A binding site that mixes aliphatic and charged side chains poses a double chemical problem: a partner must shield the hydrophobic surface from water without stranding the charges beside it. The site studied here, on an HTH luxR-type domain-containing protein from Candidatus Aquicultor, was a largely helical surface of this kind. All structures and binding outcomes described below were computed, and none was measured.

The target sequence was: MRIQELTLAKERSRIAKEILSVVMKADICDELLRQITAPDNLEELTSKEKKILALMARGYTNEEIANELWIGLKTVKTHVSNILRKLGQRNRVQAVMCALKRGLVEIGSE

The starting design, a 71-residue minibinder, was: SNEDEREFRRQLEKIFEGYDKKQVRQLEELRKEGKLSKEEAERLLKKFREIFRRMKIALVNMYKRRVRALQ

Modelled complex:
Amino acid sequence: MRIQELTLAKERSRIAKEILSVVMKADICDELLRQITAPDNLEELTSKEKKILALMARGYTNEEIANELWIGLKTVKTHVSNILRKLGQRNRVQAVMCALKRGLVEIGSE
Amino acid sequence: SNEDEREFRRQLEKIFEGYDKKQVRQLEELRKEGKLSKEEAERLLKKFREIFRRMKIALVNMYKRRVRALQ
């Protein structure tokens, strides 16, 4: 039990570091200004991709998305990969920030 | 756990405070260059702050759900 608690604490720290590193390296302010002057053309997301992106923005893991939508984990991974490609983003954290920046998803007080 | 989440929130807030300061400077420069009115700059800053608020919520939820998934 104590060894497992130390392992979980290490993993929580790893998760935090991963997210914060992506956020610190992001160029959000410059990107927001560019959207004012020259909006990007994006390949349009499908209805299923929009649903998955909204769950990603709520913080859902791929496994949670698969359970929520009653589809296979491999199918979710394929959709996430397509979402990343269509948004021009390299990872999930960037994709979520991009989605919020561009108004592709809504986040309330949830 | 809760202490780890509070630390994550604190570090995240520090990063977004830096974003807010940078955005304020960028909008003020556009105002000085005559590219934005005062009213336009105020509306954009309010919009950007709302986007930052929503980003912080989403990133905290992502942290919390990933932590919960560790089981």
């Amino acid at each position: 039990m104590r060894i497992q608690e130390l392992t979980l604490a290490k993993e929580r720290s790893r998760i935090a570091k991963e997210i914060l590193s992506v956020v610190m390296k992001a160029d959000i302010c410059d990107e927001l200004l560019r959207q004012i002057t020259a909006p990007d053309n994006l390949e349009e997301l499908t209805s299923k991709e929009k649903k998955i992106l909204a769950l990603m923005a709520r913080g859902y893991t791929n496994e949670e998305i698969a359970n929520e939508l009653w589809i296979g984990l491999k199918t979710v991974k394929t959709h996430v990969s397509n979402i990343l490609r269509k948004l021009g983003q390299r990872n999930r954290v960037q994709a979520v920030m991009c989605a919020l920046k561009r108004g592709l998803v809504e986040i309330g007080s949830e | 756990s809760n202490e780890d989440e509070r630390e994550f929130r604190r570090q995240l807030e520090k990063i977004f405070e830096g974003y807010d300061k940078k955005q304020v400077r960028q909008l003020e420069e556009l105002r000085k260059e005559g590219k934005l009115s005062k009213e336009e700059a105020e509306r954009l800053l309010k919009k950007f702050r709302e986007i930052f608020r929503r980003m912080k919520i989403a990133l905290v939820n992502m942290y919390k759900r990933r932590v919960r998934a560790l089981q």

In the starting model, the binder's first helix ran along the target's Ala16, Ile19, Leu20 and Val23, while its second extended from the target's Ile36, past Met97, to Glu64 and Leu8. Each mutant was made from and compared with the template, meaning the best design up to that point. Residues belong to the binder unless assigned to the target.

What leucine in place of Arg54 and aspartate in place of Asn61 did, essentially, was leave predicted binding as it was. Both sat at the margin of the interface on the second helix. Leu54 settled against target Ile107, which arginine had only grazed, and Asp61 remained peripheral. The template was kept.

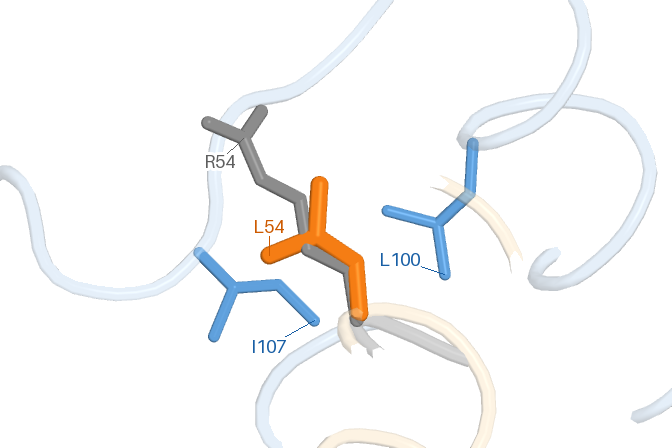
Leucine (orange) in place of Arg54 (gray), with target Leu100 and Ile107 (blue). Dashes in these pictures mark polar contacts in a single prediction; only those that persist from model to model count as bonds in the text.

In our calculations, tryptophan in place of Ile51 with phenylalanine in place of Leu70 was predicted to weaken binding. Trp51 made fuller contact with target Leu32 and Lys101, while Phe70, at the end of the second helix, traded target Ile15 for Thr7. Met55 and Met62 each lost some packing, suggesting that one or both rings disturbed the seating of the helix.

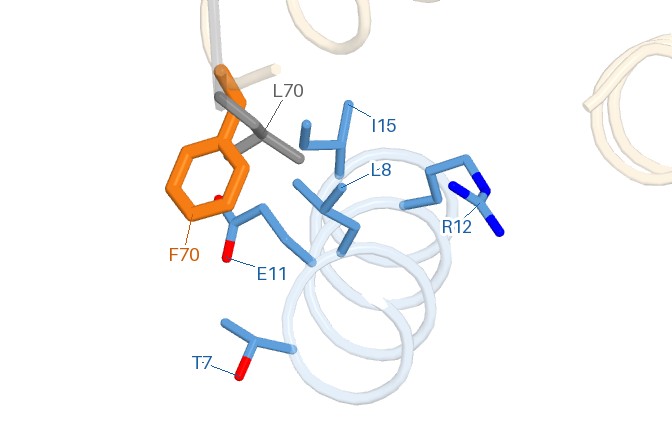
Phenylalanine in place of Leu70, with target Thr7, Leu8, Glu11 and Ile15.

When tryptophan was put in place of Leu12, predicted affinity fell sharply. This first-helix leucine had rested on target Leu20 and Val23; the indole kept only Val23, and neighbouring Phe16 lost its own hold on that valine. The ring was probably too large for so closely fitted a patch.

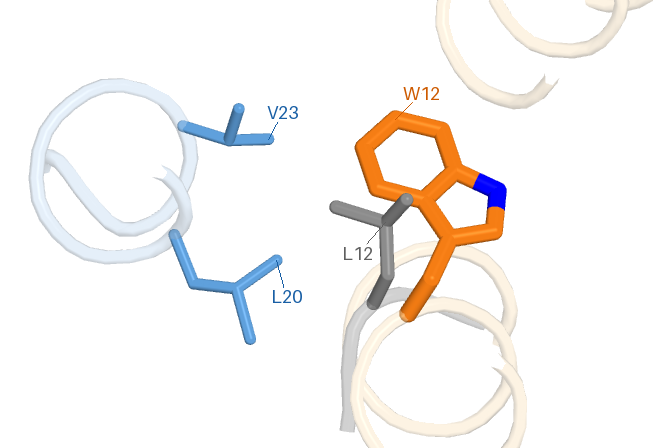
Tryptophan in place of Leu12, with target Leu20 and Val23.

Put simply, phenylalanine in place of Met62 and lysine in place of Arg65 left the modelled binder holding about as tightly as before. Both second-helix positions retained their chemistry: Phe62 still covered target Ile19 and Val93, and Lys65 preserved the salt bridge to target Glu64. Neither mutation was carried forward.

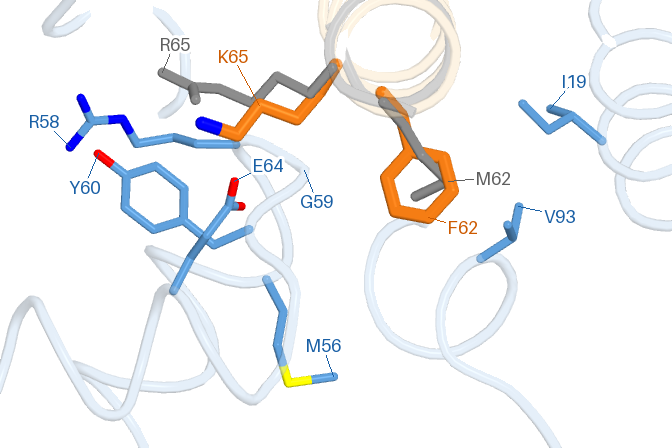
Phenylalanine in place of Met62 and lysine in place of Arg65, with target Ile19, Tyr60, Glu64 and Val93.

Once valine stood in place of Phe16, the predicted interaction was undermined. The shorter side chain no longer reached target Val23 from the first helix, and Leu12 and Leu59 also lost contact with that residue. The ring therefore appeared to support a hydrophobic cluster shared between the two helices.

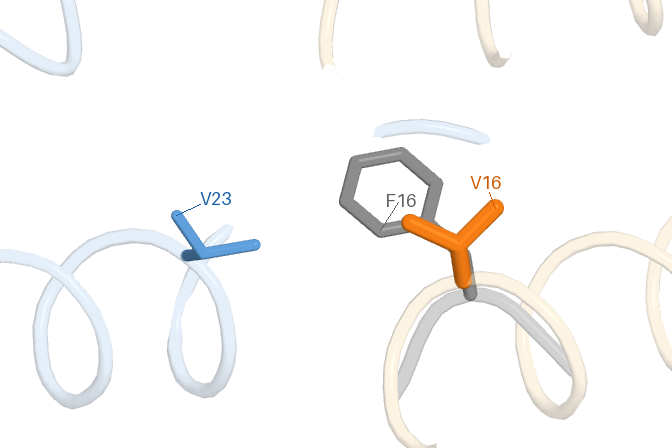
Valine in place of Phe16, with target Val23.

The effect of glutamate in place of Phe8 and glutamine in place of Met62 was to reduce predicted binding greatly. Glu8 gave up the ring's packing against target Ala16, Ile19 and Leu20, and Gln62 left target Ile19, Val93 and Val96 for Gly59. Both offered polar groups to nonpolar surface, so either could have been responsible.

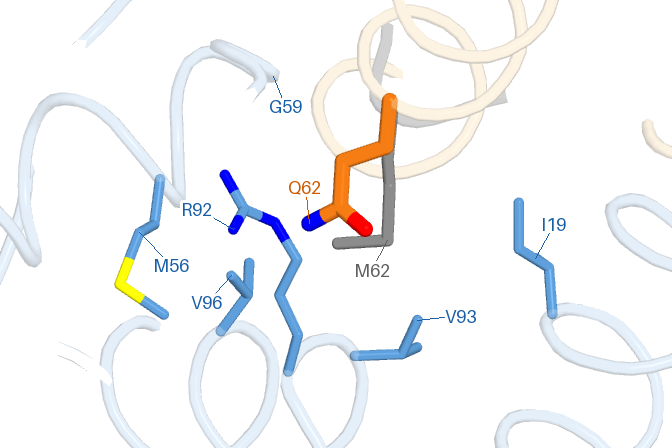
Glutamine in place of Met62, with target Ile19, Gly59, Val93 and Val96.

In our calculations, arginine in place of Gln11 was predicted to leave binding essentially unchanged, and the template stood. Both side chains lay against target Leu20, presumably through their methylene groups, which would make the polar tip of little consequence at this first-helix position.

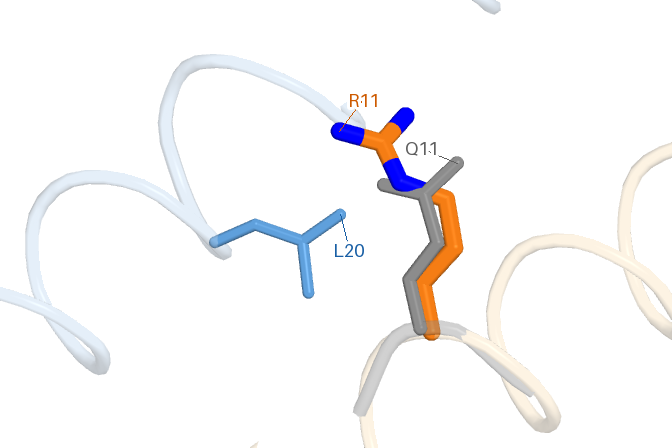
Arginine in place of Gln11, with target Leu20.

When histidine was put in place of Phe48, predicted affinity rose. Phenylalanine had reached from the second helix to target Leu32, Leu33 and Ile36, whereas the smaller, more polar ring touched only Leu32. Nearby Ile51 gained contact with target Lys101, but the contacts did not clearly explain the improvement. This mutant became the template.

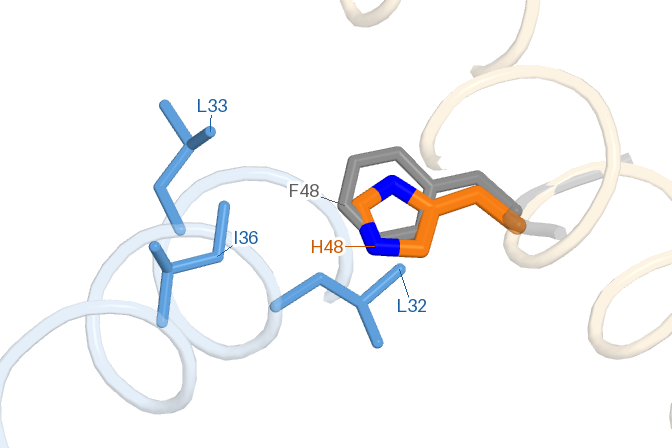
Histidine in place of Phe48, with target Leu32, Leu33 and Ile36.

In short, histidine in place of Arg65 made the modelled binder hold more tightly. It stayed against the target loop at Gly59 and Tyr60, and exchanged the salt bridge with target Glu64 for a hydrogen bond and direct packing. A compact polar ring may have fitted there better than the flexible cations arginine and lysine. His65 joined His48 in the template.

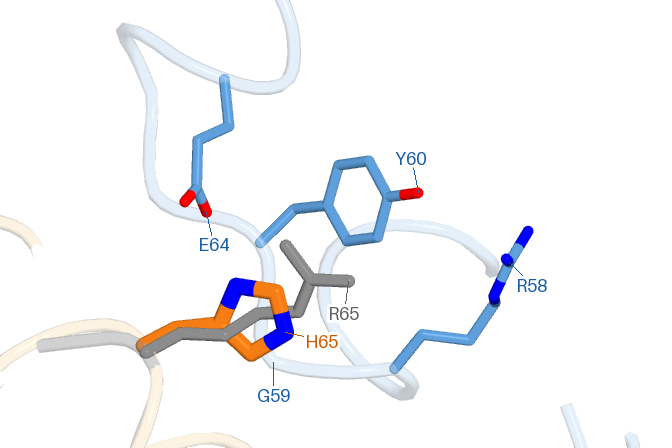
Histidine in place of Arg65, with target Gly59, Tyr60 and Glu64.

Once arginine stood in place of Lys56, the computed interaction was weakened. Neither residue made lasting contact with the target from this second-helix position. Elsewhere, Arg54 gained target Ile107 and Leu12 lost target Val23, but no local contact explained the result.

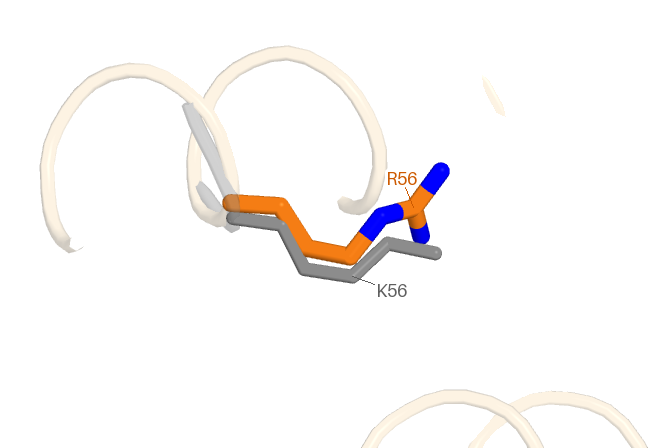
Arginine in place of Lys56, with no target residue near enough to be drawn.

What valine in place of Arg66 and lysine in place of Arg68 did was cut predicted binding severely. Val66 still touched target Ile15 but could not form arginine's salt bridge to target Glu18, and Lys68, despite its charge, lost the bridge to target Glu64. Together these ion pairs seemed to outweigh any repulsion between Arg66 and target Arg14.

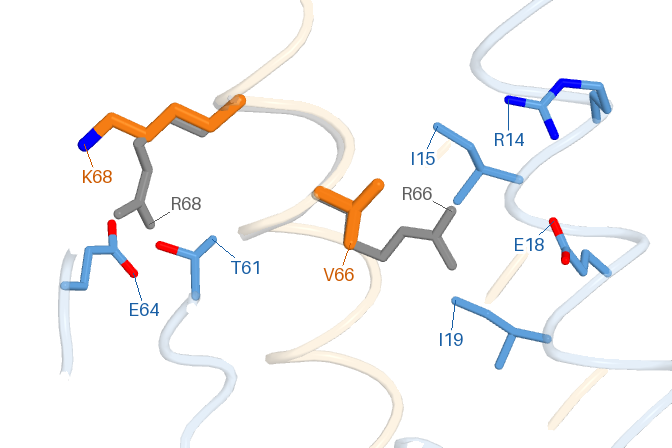
Valine in place of Arg66 and lysine in place of Arg68, with target Arg14, Ile15, Glu18 and Glu64.

In our calculations, leucine in place of Gln23 with phenylalanine in place of His48 was predicted to weaken binding greatly. Leu23, on the first helix, merely brushed target Cys29, while Phe48 recovered target Leu33 and Ile36. The result agreed with the earlier preference for histidine despite its sparser contacts, although Leu23 may have contributed.

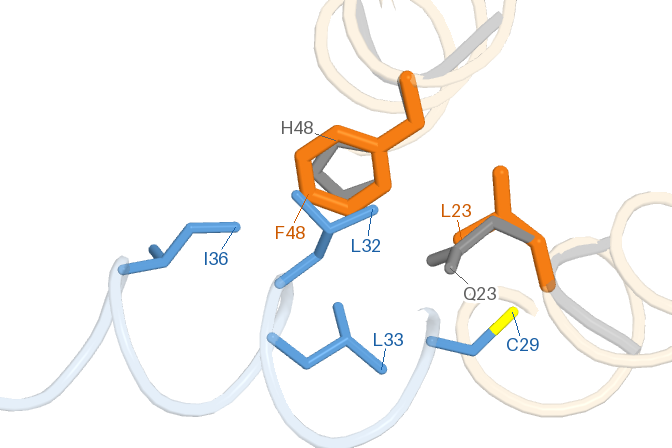
Phenylalanine in place of His48 and leucine in place of Gln23, with target Cys29, Leu32, Leu33 and Ile36.

When phenylalanine was put in place of Tyr19 and glutamine in place of Met55, predicted affinity increased. Lacking the hydroxyl, Phe19 forfeited hydrogen bonds to the target backbone, and its packing moved from target Ile28 and Cys29 to Val23. Gln55 remained against target Met97 and Leu100 and added a hydrogen bond to the Met97 backbone. These gains apparently also offset the separation of Lys22 and Gln26 from target Asp30. Neither mutation could be credited alone, and both entered the template.

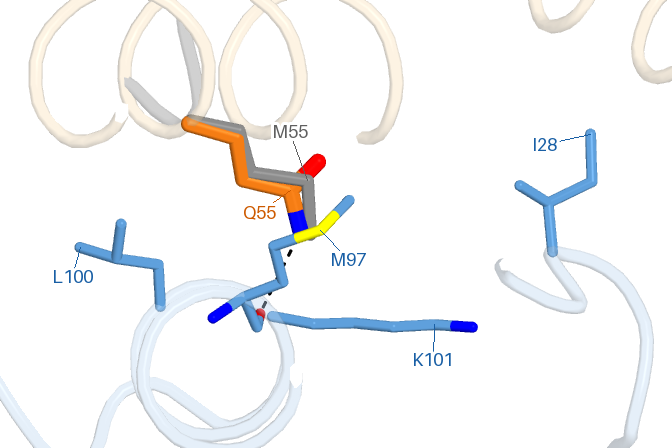
Glutamine in place of Met55, with target Ile28, Met97, Leu100 and Lys101.

Put simply, aspartate in place of Phe8 made the modelled binder hold far less tightly. No reliable bound arrangement emerged, so new contacts could not be assigned. A short carboxylate, costly to strip of water, was probably a poor substitute for the ring covering target Ala16, Ile19 and Leu20.

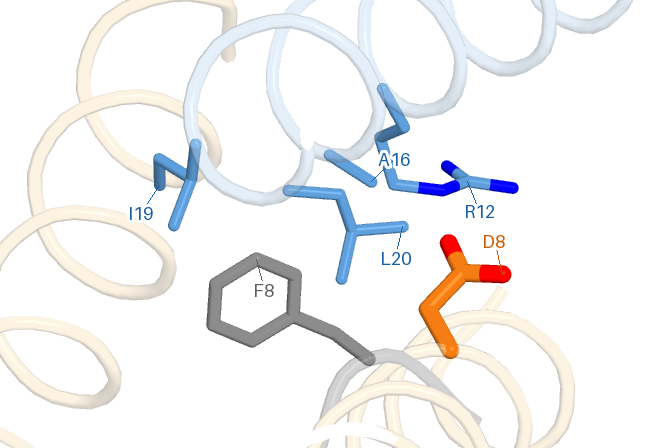
Aspartate in place of Phe8, with target Ala16, Ile19 and Leu20.

Once leucine stood in place of Lys22, the predicted interaction was preserved much as in the template, which was retained. This first-helix lysine had already disengaged from the target, and leucine formed no persistent contact either.

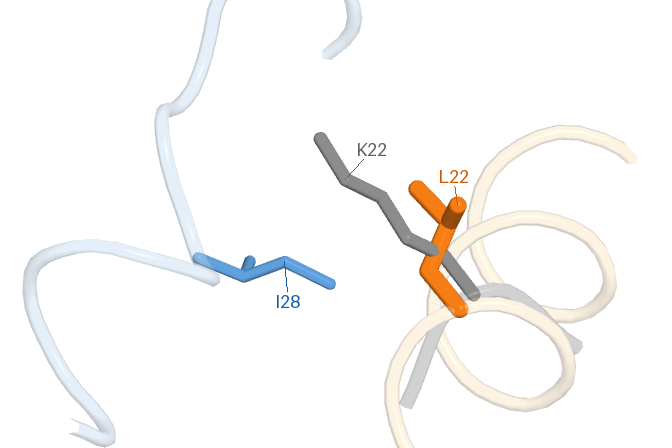
Leucine in place of Lys22, with target Ile28.

The effect of tyrosine in place of Leu59 was to lower predicted binding steeply. Leucine had spanned target Val23 and Met97 from the second helix; tyrosine exchanged Met97 for Ile19, and Gln55 lost its hydrogen bond and packing with target Met97. The bulkier ring may have displaced the helix, and renewed contacts of Lys22 with target Cys29 and Asp30 did not compensate.

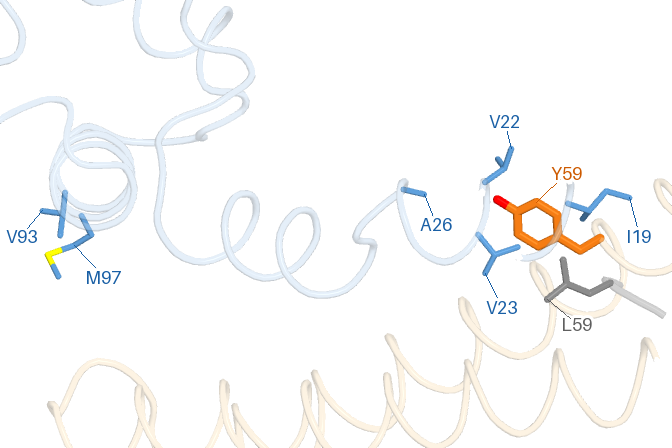
Tyrosine in place of Leu59, with target Ile19, Val23 and Met97.

In our calculations, alanine in place of Tyr63 with valine in place of Arg66 was predicted to weaken binding severely. The binder could not be placed with confidence. Tyr63 had covered target Ile15 and Ala16, and Arg66 had paired with target Glu18, so the second helix plausibly lost both hydrophobic and ionic anchorage.

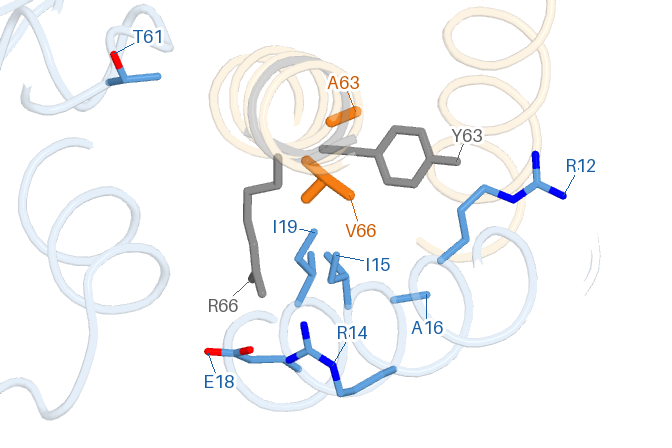
Alanine in place of Tyr63 and valine in place of Arg66, with target Ile15, Ala16 and Glu18.

When tyrosine was put in place of Phe8 and valine in place of Ala58, predicted affinity fell. Tyr8 kept the contacts of phenylalanine, and Val58 pressed on target Ala57 and Leu100, but Leu12 lost target Val23 and Met62 lost target Val93. Either a hydroxyl on nonpolar surface or extra bulk beneath the second helix could have been the cause.

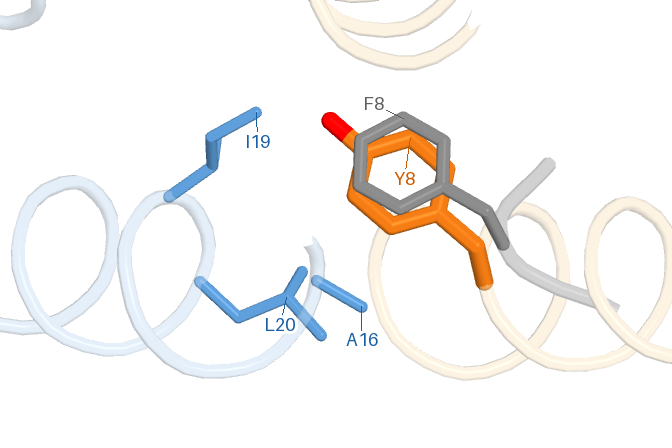
Tyrosine in place of Phe8, with target Ala16, Ile19 and Leu20.

The best design overall carried phenylalanine in place of Tyr19, histidine in place of Phe48, glutamine in place of Met55 and histidine in place of Arg65. It was predicted to bind far better than the starting design, through a confidently modelled interface.

Its sequence was: SNEDEREFRRQLEKIFEGFDKKQVRQLEELRKEGKLSKEEAERLLKKHREIFRRQKIALVNMYKHRVRALQ

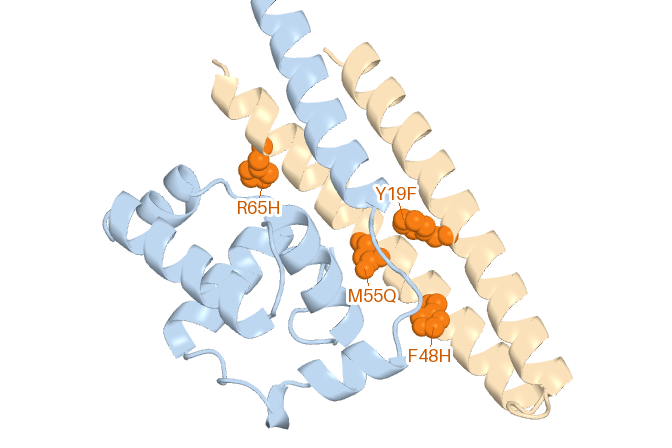
The final complex, with the target in pale blue, the binder in pale orange and the side chains that differ from the start as orange spheres.

The predictions favored a closely fitted hydrophobic core over the target's Ala16, Ile19, Leu20, Val23 and Met97, supplied by phenylalanine at binder positions 8 and 16 and leucine at 12 and 59. Around it they favored histidine at 65, hydrogen-bonded to target Glu64, and the combination of Phe19 with a backbone-bonding Gln55. Histidine was also preferred at 48, although it made no steady contact in the final model. Tyr63, a hydrophobic residue at 62 and the Arg66 salt bridge to target Glu18 appeared worth preserving, on the evidence of paired mutations only.

Positions 11, 22, 54 and 61 tolerated the changes tried. The predictions disfavored a negative charge at 8, a short side chain at 16, large aromatic rings at 12 or 59 and, for no evident reason, arginine at 56. Across the series, the fit and chemistry of a side chain were better guides to predicted binding than the extent of its contacts.